Researcher: The target is an archaeal nicotinamide-nucleotide adenylyltransferase.

Target sequence: MERALIIGRFQPFHLGHLMLAREALKECDELIIAIASAQFNYLEKDPFTAGERVWMIHEALKDEQIDGRSMIERCYILAIPNDENNARWYAHLRSYLPPFHLVYTGNEYVAMLLSKEGIRVRTRLFKRDEYNASRIRALMLEGDEWRHLVPRAVAKVIDEINGVERLRVIARAESRPQEW

Starting minibinder: MKLSKKELKVLREAAKFALRNALQGYRPGYEEIAEFVKSKGGSEEFAKKLFASLKKRAPEYADDDPQEIIYAVLVRDFGLTDDEALEVINEVLS

Folding the sequences together gives this model.
């Protein structure tokens, strides 16, 4: 039995993440979707709570089929707070996560840290210029179409929490524009 | 890129300053980076270079935590080794 890891902030979970999850489950028996920075919420770059991100991912995976079963049946969704001595980052992850054997990531920092621990690395990014959370949040702020960039279930959760208005309120209250 | 011993010290301190603030939800702008760099004996030219690197790398890590941006800046743009970059990042976290 082999288990894959996908780790990210998921602010929000988008179609690029879902495509990566499907790719991982074609190679491995189980998948961990680890929500990083679980303690951050109600910030312009991190508007959604860990619980809301879990809910979004759960509903998205529940709606998806692989090998005649819902993808949620083969996934762990786990939230990890940033408690970040990066020299001990792998031990930190392992205190929150079941054992895993490979990681699907385009993040060279994650790849470097995990490869030092003997974790196999798969570099897959599905249309990174089109599917990224920063672009999705910018479209929400501008009043442009964003729903086609996320799973339908994620869009439903965002609607239920009034997430676009939440983001706009946060952005209007921000007194220190961030350039990076 | 070749850094003097003094420039390396400035880089390490400025990277920690940027990361410390970013982990608290605020990413310092150019003026704050430049003021900090100057307070540590660095040049305005060095501050411009550092800030340009932050702006370049941040969109590449839009789905990721601030330490991934700092890692990329230190390793790819300023030539630190993985271990040197990890040392800087770990000093913020300890």
């Amino acid at each position: 039995m082999e288990r894959a890891l996908i780790i990210g902030r998921f602010q929000p979970f988008h179609l690029g993440h879902l495509m990566l999850a499907r790719e991982a489950l074609k190679e491995c028996d189980e998948l961990i979707i680890a929500i990083a920075s679980a303690q951050f919420n109600y910030l312009e770059k991190d508007p959604f709570t860990a619980g809301e991100r879990v809910w979004m991912i759960h509903e998205a995976l529940k709606d998806e089929q692989i090998d005649g079963r819902s993808m949620i049946e083969r996934c762990y969704i786990l939230a990890i707070p940033n408690d970040e001595n990066n020299a001990r980052w792998y031990a930190h992850l392992r205190s929150y996560l079941p054992p895993f054997h490979l990681v699907y990531t385009g993040n060279e920092y994650v790849a470097m840290l995990l490869s030092k621990e003997g974790i196999r690395v798969r570099t897959r990014l599905f249309k990174r210029d089109e599917y990224n959370a920063s672009r999705i949040r910018a479209l929400m702020l501008e009043g442009d179409e964003w729903r086609h960039l996320v799973p339908r279930a994620v869009a439903k959760v965002i609607d239920e929490i009034n997430g676009v208005e939440r983001l706009r309120v946060i952005a209007r209250a921000e007194s220190r524009p961030q350039e990076w | 890129m070749k850094l003097s011993k003094k420039e390396l010290k400035v880089l390490r301190e400025a990277a920690k300053f940027a990361l410390r603030n970013a982990l608290q939800g605020y990413r310092p702008g150019y003026e704050e980076i430049a003021e900090f760099v100057k307070s540590k004996g660095g040049s305005e030219e060095f501050a411009k270079k550092l800030f340009a690197s932050l702006k370049k790398r941040a969109p590449e890590y839009a789905d990721d935590d601030p330490q991934e941006i700092i890692y990329a800046v230190l390793v790819r743009d300023f030539g630190l080794t993985d271990d040197e970059a990890l040392e800087v990042i770990n000093e913020v976290l300890s």

Modeller: All structures and outcomes here come from computed predictions, not from measurements.

Researcher: What does K55F+R76N, in binder helices 3 and 4, do?

Modeller: Computed binding goes down. K55 only grazes target E179 and W180, and R76 grazes target E108. Both positive charges disappear, but the variant cannot be placed reliably, and neither substitution can be singled out.

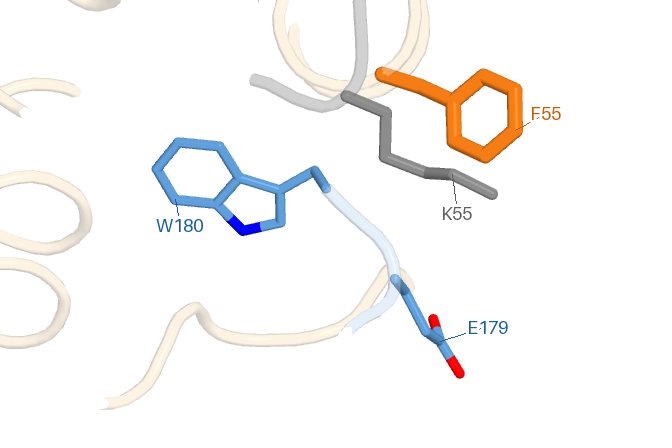
K55F beside target E179 and W180, with the old side chain gray, the new one orange and target residues blue. Throughout, dashed lines are the polar contacts of just the one model drawn; the text follows the consensus of the predictions, so the two can differ.

Researcher: And P28K+L54V, in a loop and helix 3?

Modeller: Computed binding holds level, so the start remains the running best. Both original residues rest against target W180. The variant's placement is uncertain, so this does not show that those contacts are dispensable.

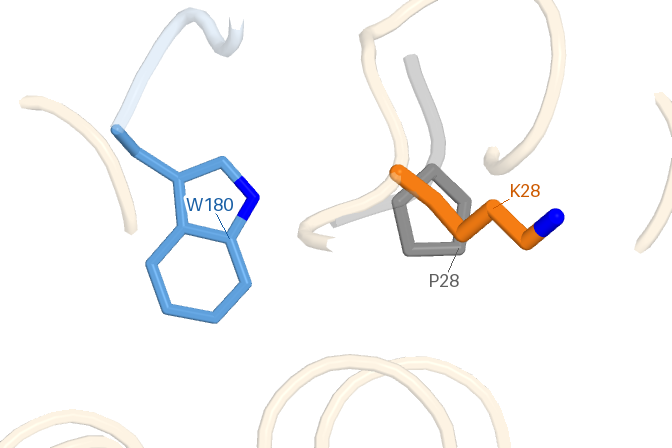
P28K with target W180.

Researcher: What about Y26A+R76Y?

Modeller: That pair lowers computed binding. Alanine removes a loop tyrosine that hydrogen-bonds to target R176 and lies against it and target Q178. That loss may matter, but R76 changes too, and the new contacts are uncertain.

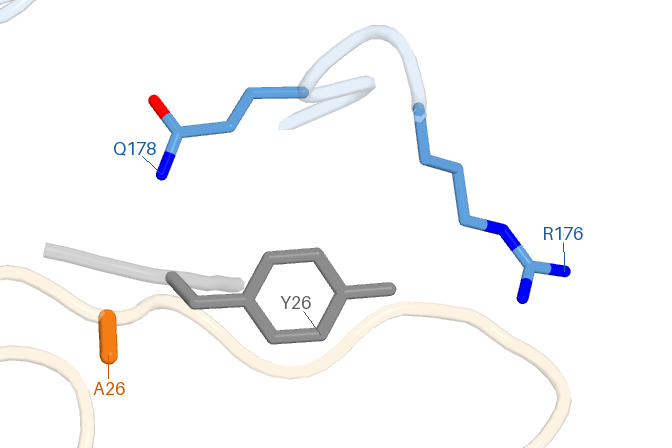
Y26A with target R176 and Q178.

Researcher: How does G25V+R27S fare in that loop?

Modeller: Computed binding is essentially unchanged, and the pair is dropped. Valine meets target L43 more fully than glycine, and serine replaces a like-charge approach to target K45 with a hydrogen bond. These contacts look favorable but bring no net gain.

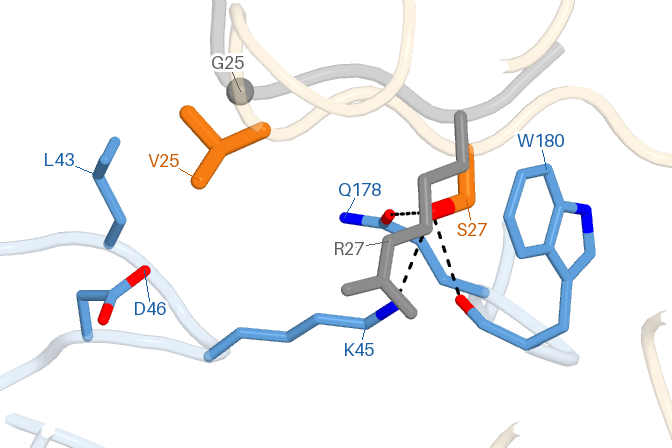
G25V+R27S among target L43, K45, D46, Q178 and W180.

Researcher: What does R76V do alone?

Modeller: It takes computed binding down, with no dependable placement. This step isolates R76, whose positive charge may complement target E108 despite their marginal contact.

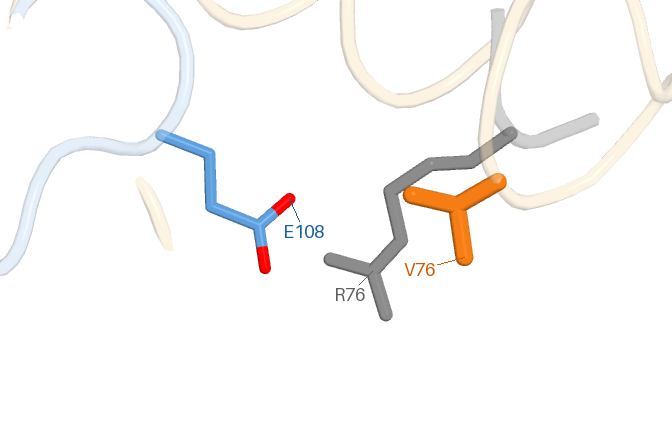
R76V with target E108.

Researcher: And Q67F in helix 4?

Modeller: Computed binding goes up sharply, making this the running best. Both side chains lie against target Y109, but a nonpolar ring probably suits that aromatic surface better than an amide. Nearby, binder A62 trades a backbone hydrogen bond with target R9 for one with target A133, and binder D64 gains a salt bridge to target R9.

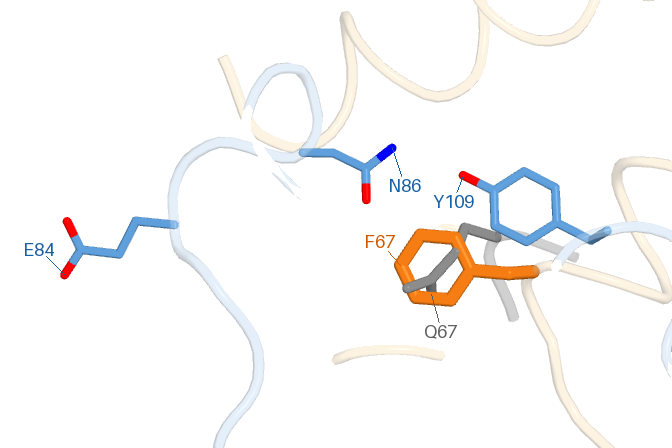
Q67F with target E84, N86 and Y109.

Researcher: With F67 in place, what does I89Y in helix 5 do?

Modeller: Computed binding falls steeply. Either residue contacts target Y109, but binder E68 loses its contact with that ring, and binder N90 loses its hydrogen bond to target N86. The larger tyrosine may crowd this patch.

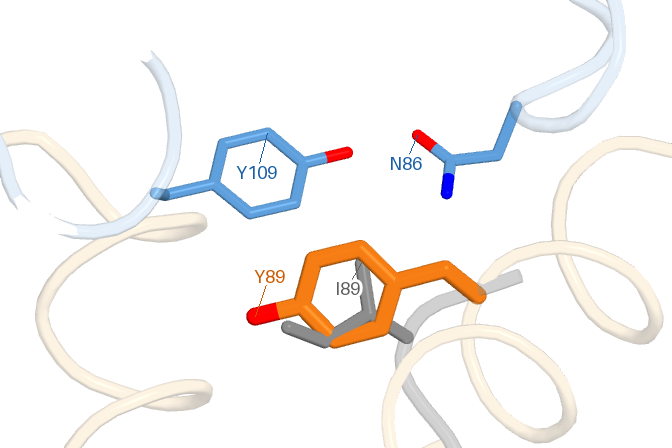
I89Y with target N86 and Y109.

Researcher: What about I70W in helix 4?

Modeller: There is a large drop in computed binding. Tryptophan touches target W180 as isoleucine does, but binder I69 loses that contact, and binder R27 loses its backbone hydrogen bond to target Q178. The added bulk plausibly displaces the target's tail.

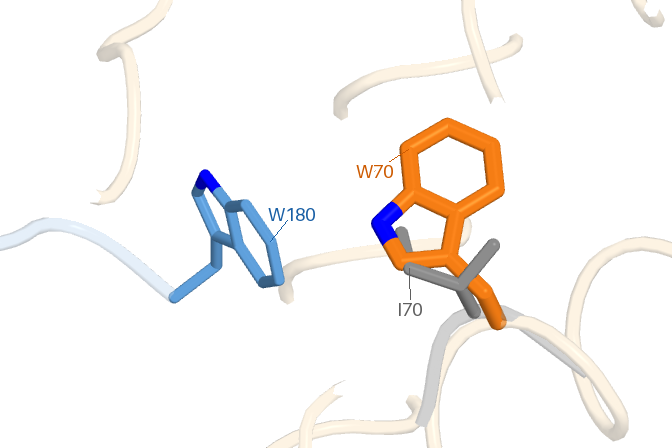
I70W with target W180.

Researcher: And F67Y?

Modeller: Computed binding goes far down. The ring still meets target Y109, while binder A62 loses its backbone bond to target A133. Since glutamine and tyrosine both trail phenylalanine, the position seems to prefer a wholly nonpolar side chain.

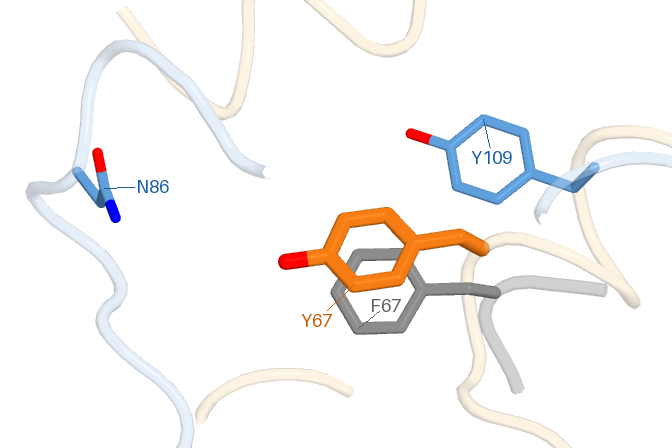
F67Y with target N86 and Y109.

Researcher: What happens with A62E, in the loop before helix 4?

Modeller: Computed binding declines. Alanine bonds to target A133 through its backbone, whereas glutamate hydrogen-bonds to target H14, H17 and the A133 backbone. Taking a carboxylate out of water may cost more than those bonds repay.

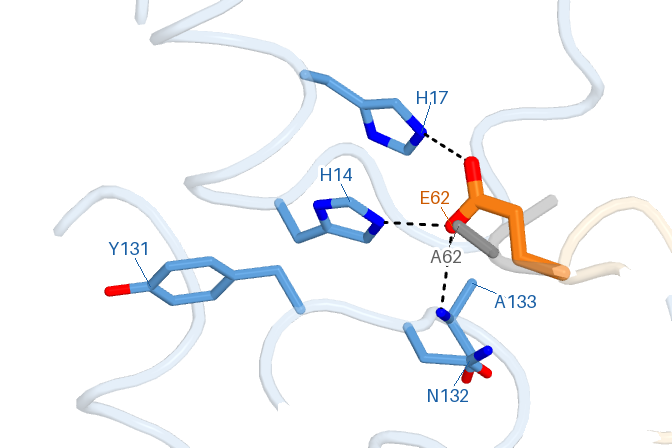
A62E among target H14, H17, Y131, N132 and A133.

Researcher: How about N90Y in helix 5?

Modeller: Computed binding goes down. Asparagine hydrogen-bonds to target N86 and sits against target A87, while tyrosine only brushes target W89 and L113. Binder L93 also loses contact with target N86, suggesting that the compact amide fits better.

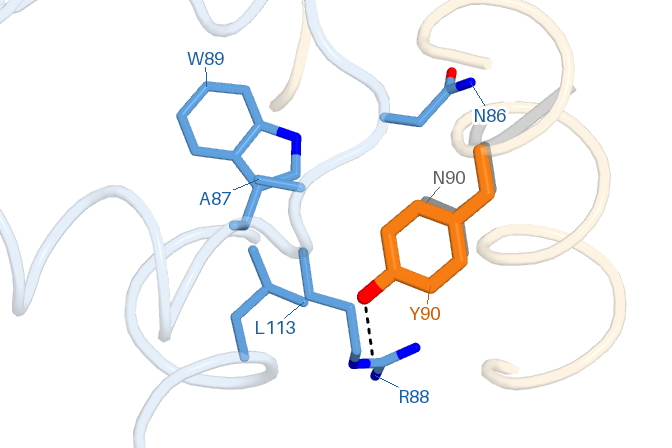
N90Y among target N86, A87, R88, W89 and L113.

Researcher: And A72V in helix 4?

Modeller: Computed binding rises, and V72 joins F67 in the running best. Alanine has no lasting target contact, but valine reaches target E108, perhaps filling a small gap. Binder Y61 also gains a hydrogen bond to that glutamate.

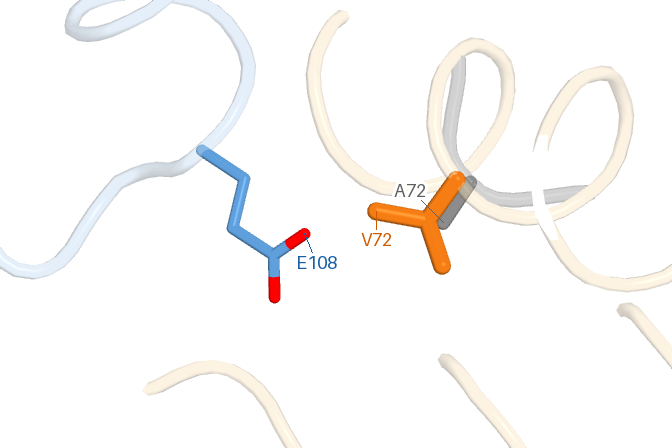
A72V with target E108.

Researcher: What does E60D in helix 3 do?

Modeller: It leaves computed binding about where it is, so E60 stays. Both residues hydrogen-bond to target R128 through the backbone, which probably makes side-chain length unimportant.

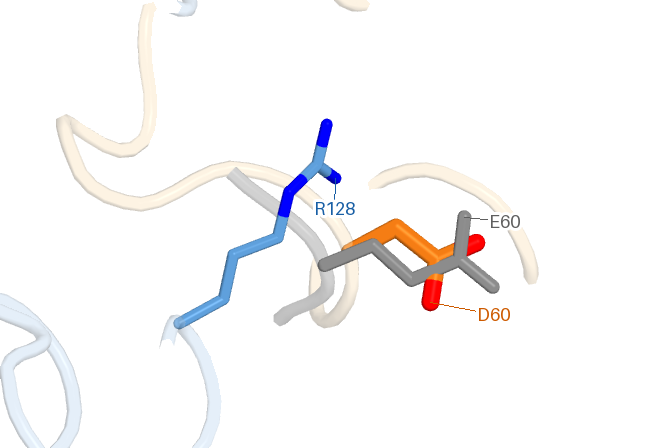
E60D with target R128.

Researcher: And A15L+Y61S, in helix 1 and the loop before helix 4?

Modeller: Computed binding goes up, and both enter the running best. Position 15 has no stable target contact before or after. Serine gives up tyrosine's contacts with target E108 but keeps the backbone bond to target N132, while binder F51 regains contact with target W180. Leucine might firm up the fold, or serine might let the loop settle, but this step cannot separate them.

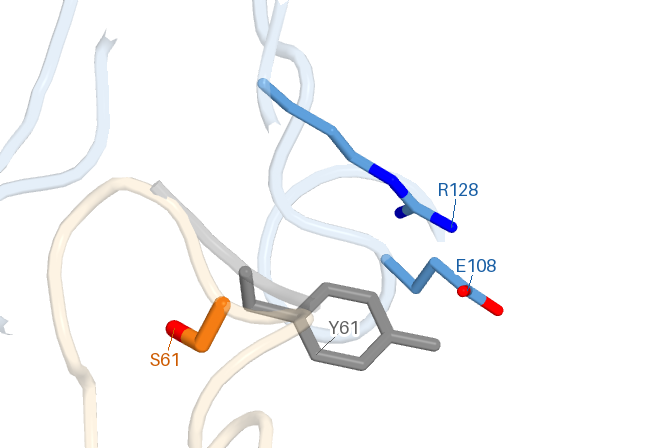
Y61S with target E108 and R128.

Researcher: What about Y26K?

Modeller: That lowers computed binding. The loop tyrosine lies along target R176 and Q178, whereas lysine finds no consistent partner. Losing the ring is the likely cause, in keeping with the earlier pair containing Y26A.

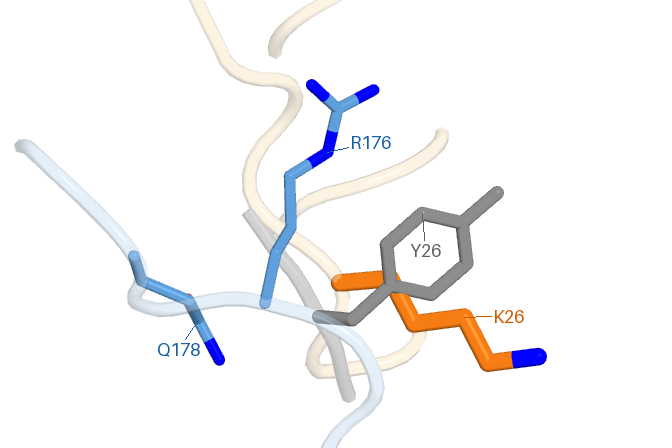
Y26K with target R176 and Q178.

Researcher: And A22F in helix 1?

Modeller: Computed binding drops. Phenylalanine engages target W180, which alanine hardly reaches, but binder P28 loses that contact and binder R27 loses its backbone bond to target Q178. The new ring appears to compete with the existing loop.

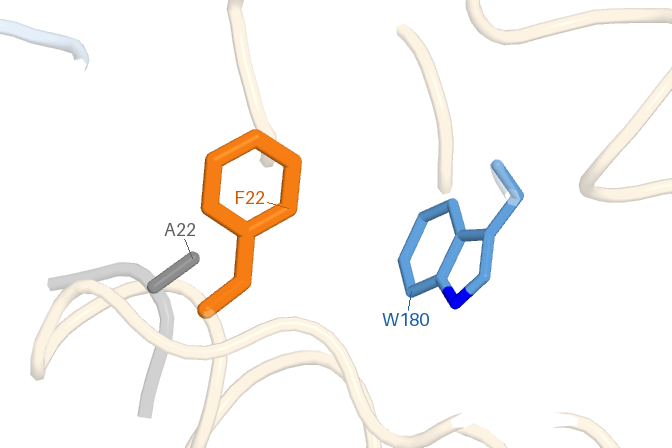
A22F with target W180.

Researcher: How does D65S, just before helix 4, fare?

Modeller: Computed binding goes down sharply. Serine keeps a hydrogen bond to target N107, but binder Y30, S61 and A62 lose backbone bonds to target E179, N132 and H14, respectively. Aspartate's shape or charge may hold its loop in position.

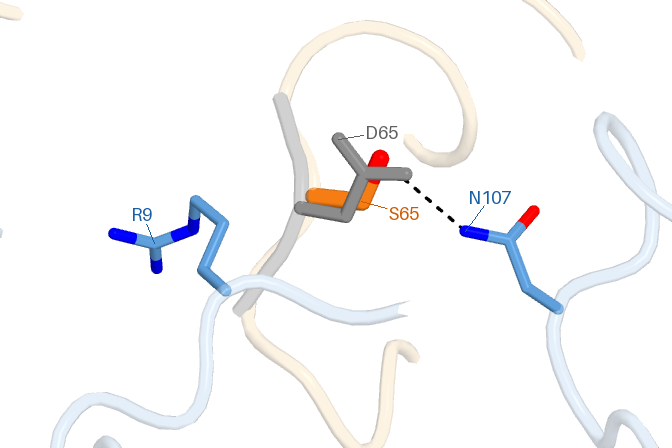
D65S with target R9 and N107.

Researcher: And L54M in helix 3?

Modeller: Computed binding stays level, and L54 is retained. Both side chains rest against target W180, so a similar-sized nonpolar replacement seems tolerated.

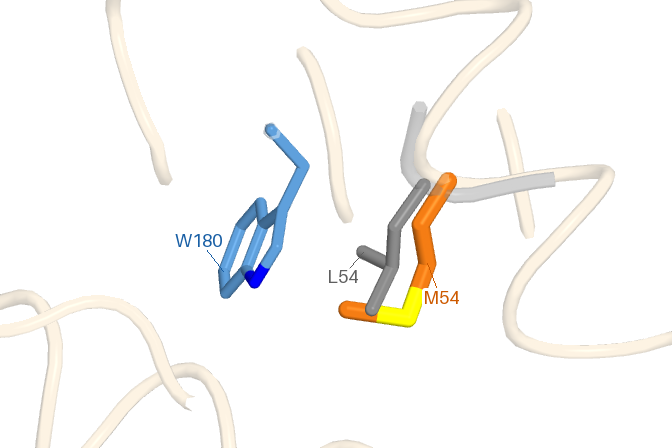
L54M with target W180.

Researcher: Which design is best overall?

Modeller: The one carrying A15L+Y61S+Q67F+A72V, with computed binding far above the start and a confidently predicted interface.

Final sequence: MKLSKKELKVLREALKFALRNALQGYRPGYEEIAEFVKSKGGSEEFAKKLFASLKKRAPESADDDPFEIIYVVLVRDFGLTDDEALEVINEVLS

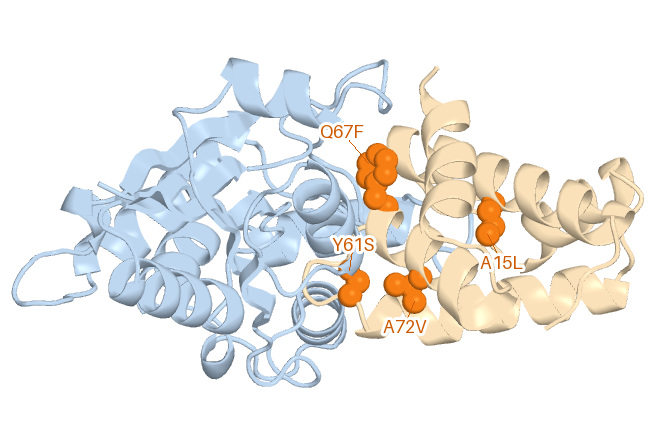
The final complex, with the target pale blue, the binder pale orange and side chains that differ from the start as orange spheres.

Researcher: What does this target want from a binder?

Modeller: The predictions favor a fit to three regions. Around target E108 and Y109, they favor a nonpolar ring at binder position 67, valine over alanine at 72, and isoleucine over tyrosine at 89. They also favor keeping binder R76, which forms a salt bridge with target E108 in the final model, and binder N90, which hydrogen-bonds to target N86.

At the target's tail, they favor binder Y26 against target R176 and Q178. Binder P28, F51, L54, I69 and I70 form a nonpolar cradle for target W180, and larger rings at binder positions 22 or 70 lower computed binding.

Near target R9, H14 and N107, they favor a binder loop rich in backbone hydrogen bonds, with small A62 and acidic D65. Binder S61 is supported only together with L15. Across these regions, the predictions argue against adding bulk or polar groups just to make more contacts, since existing ones are often lost in exchange.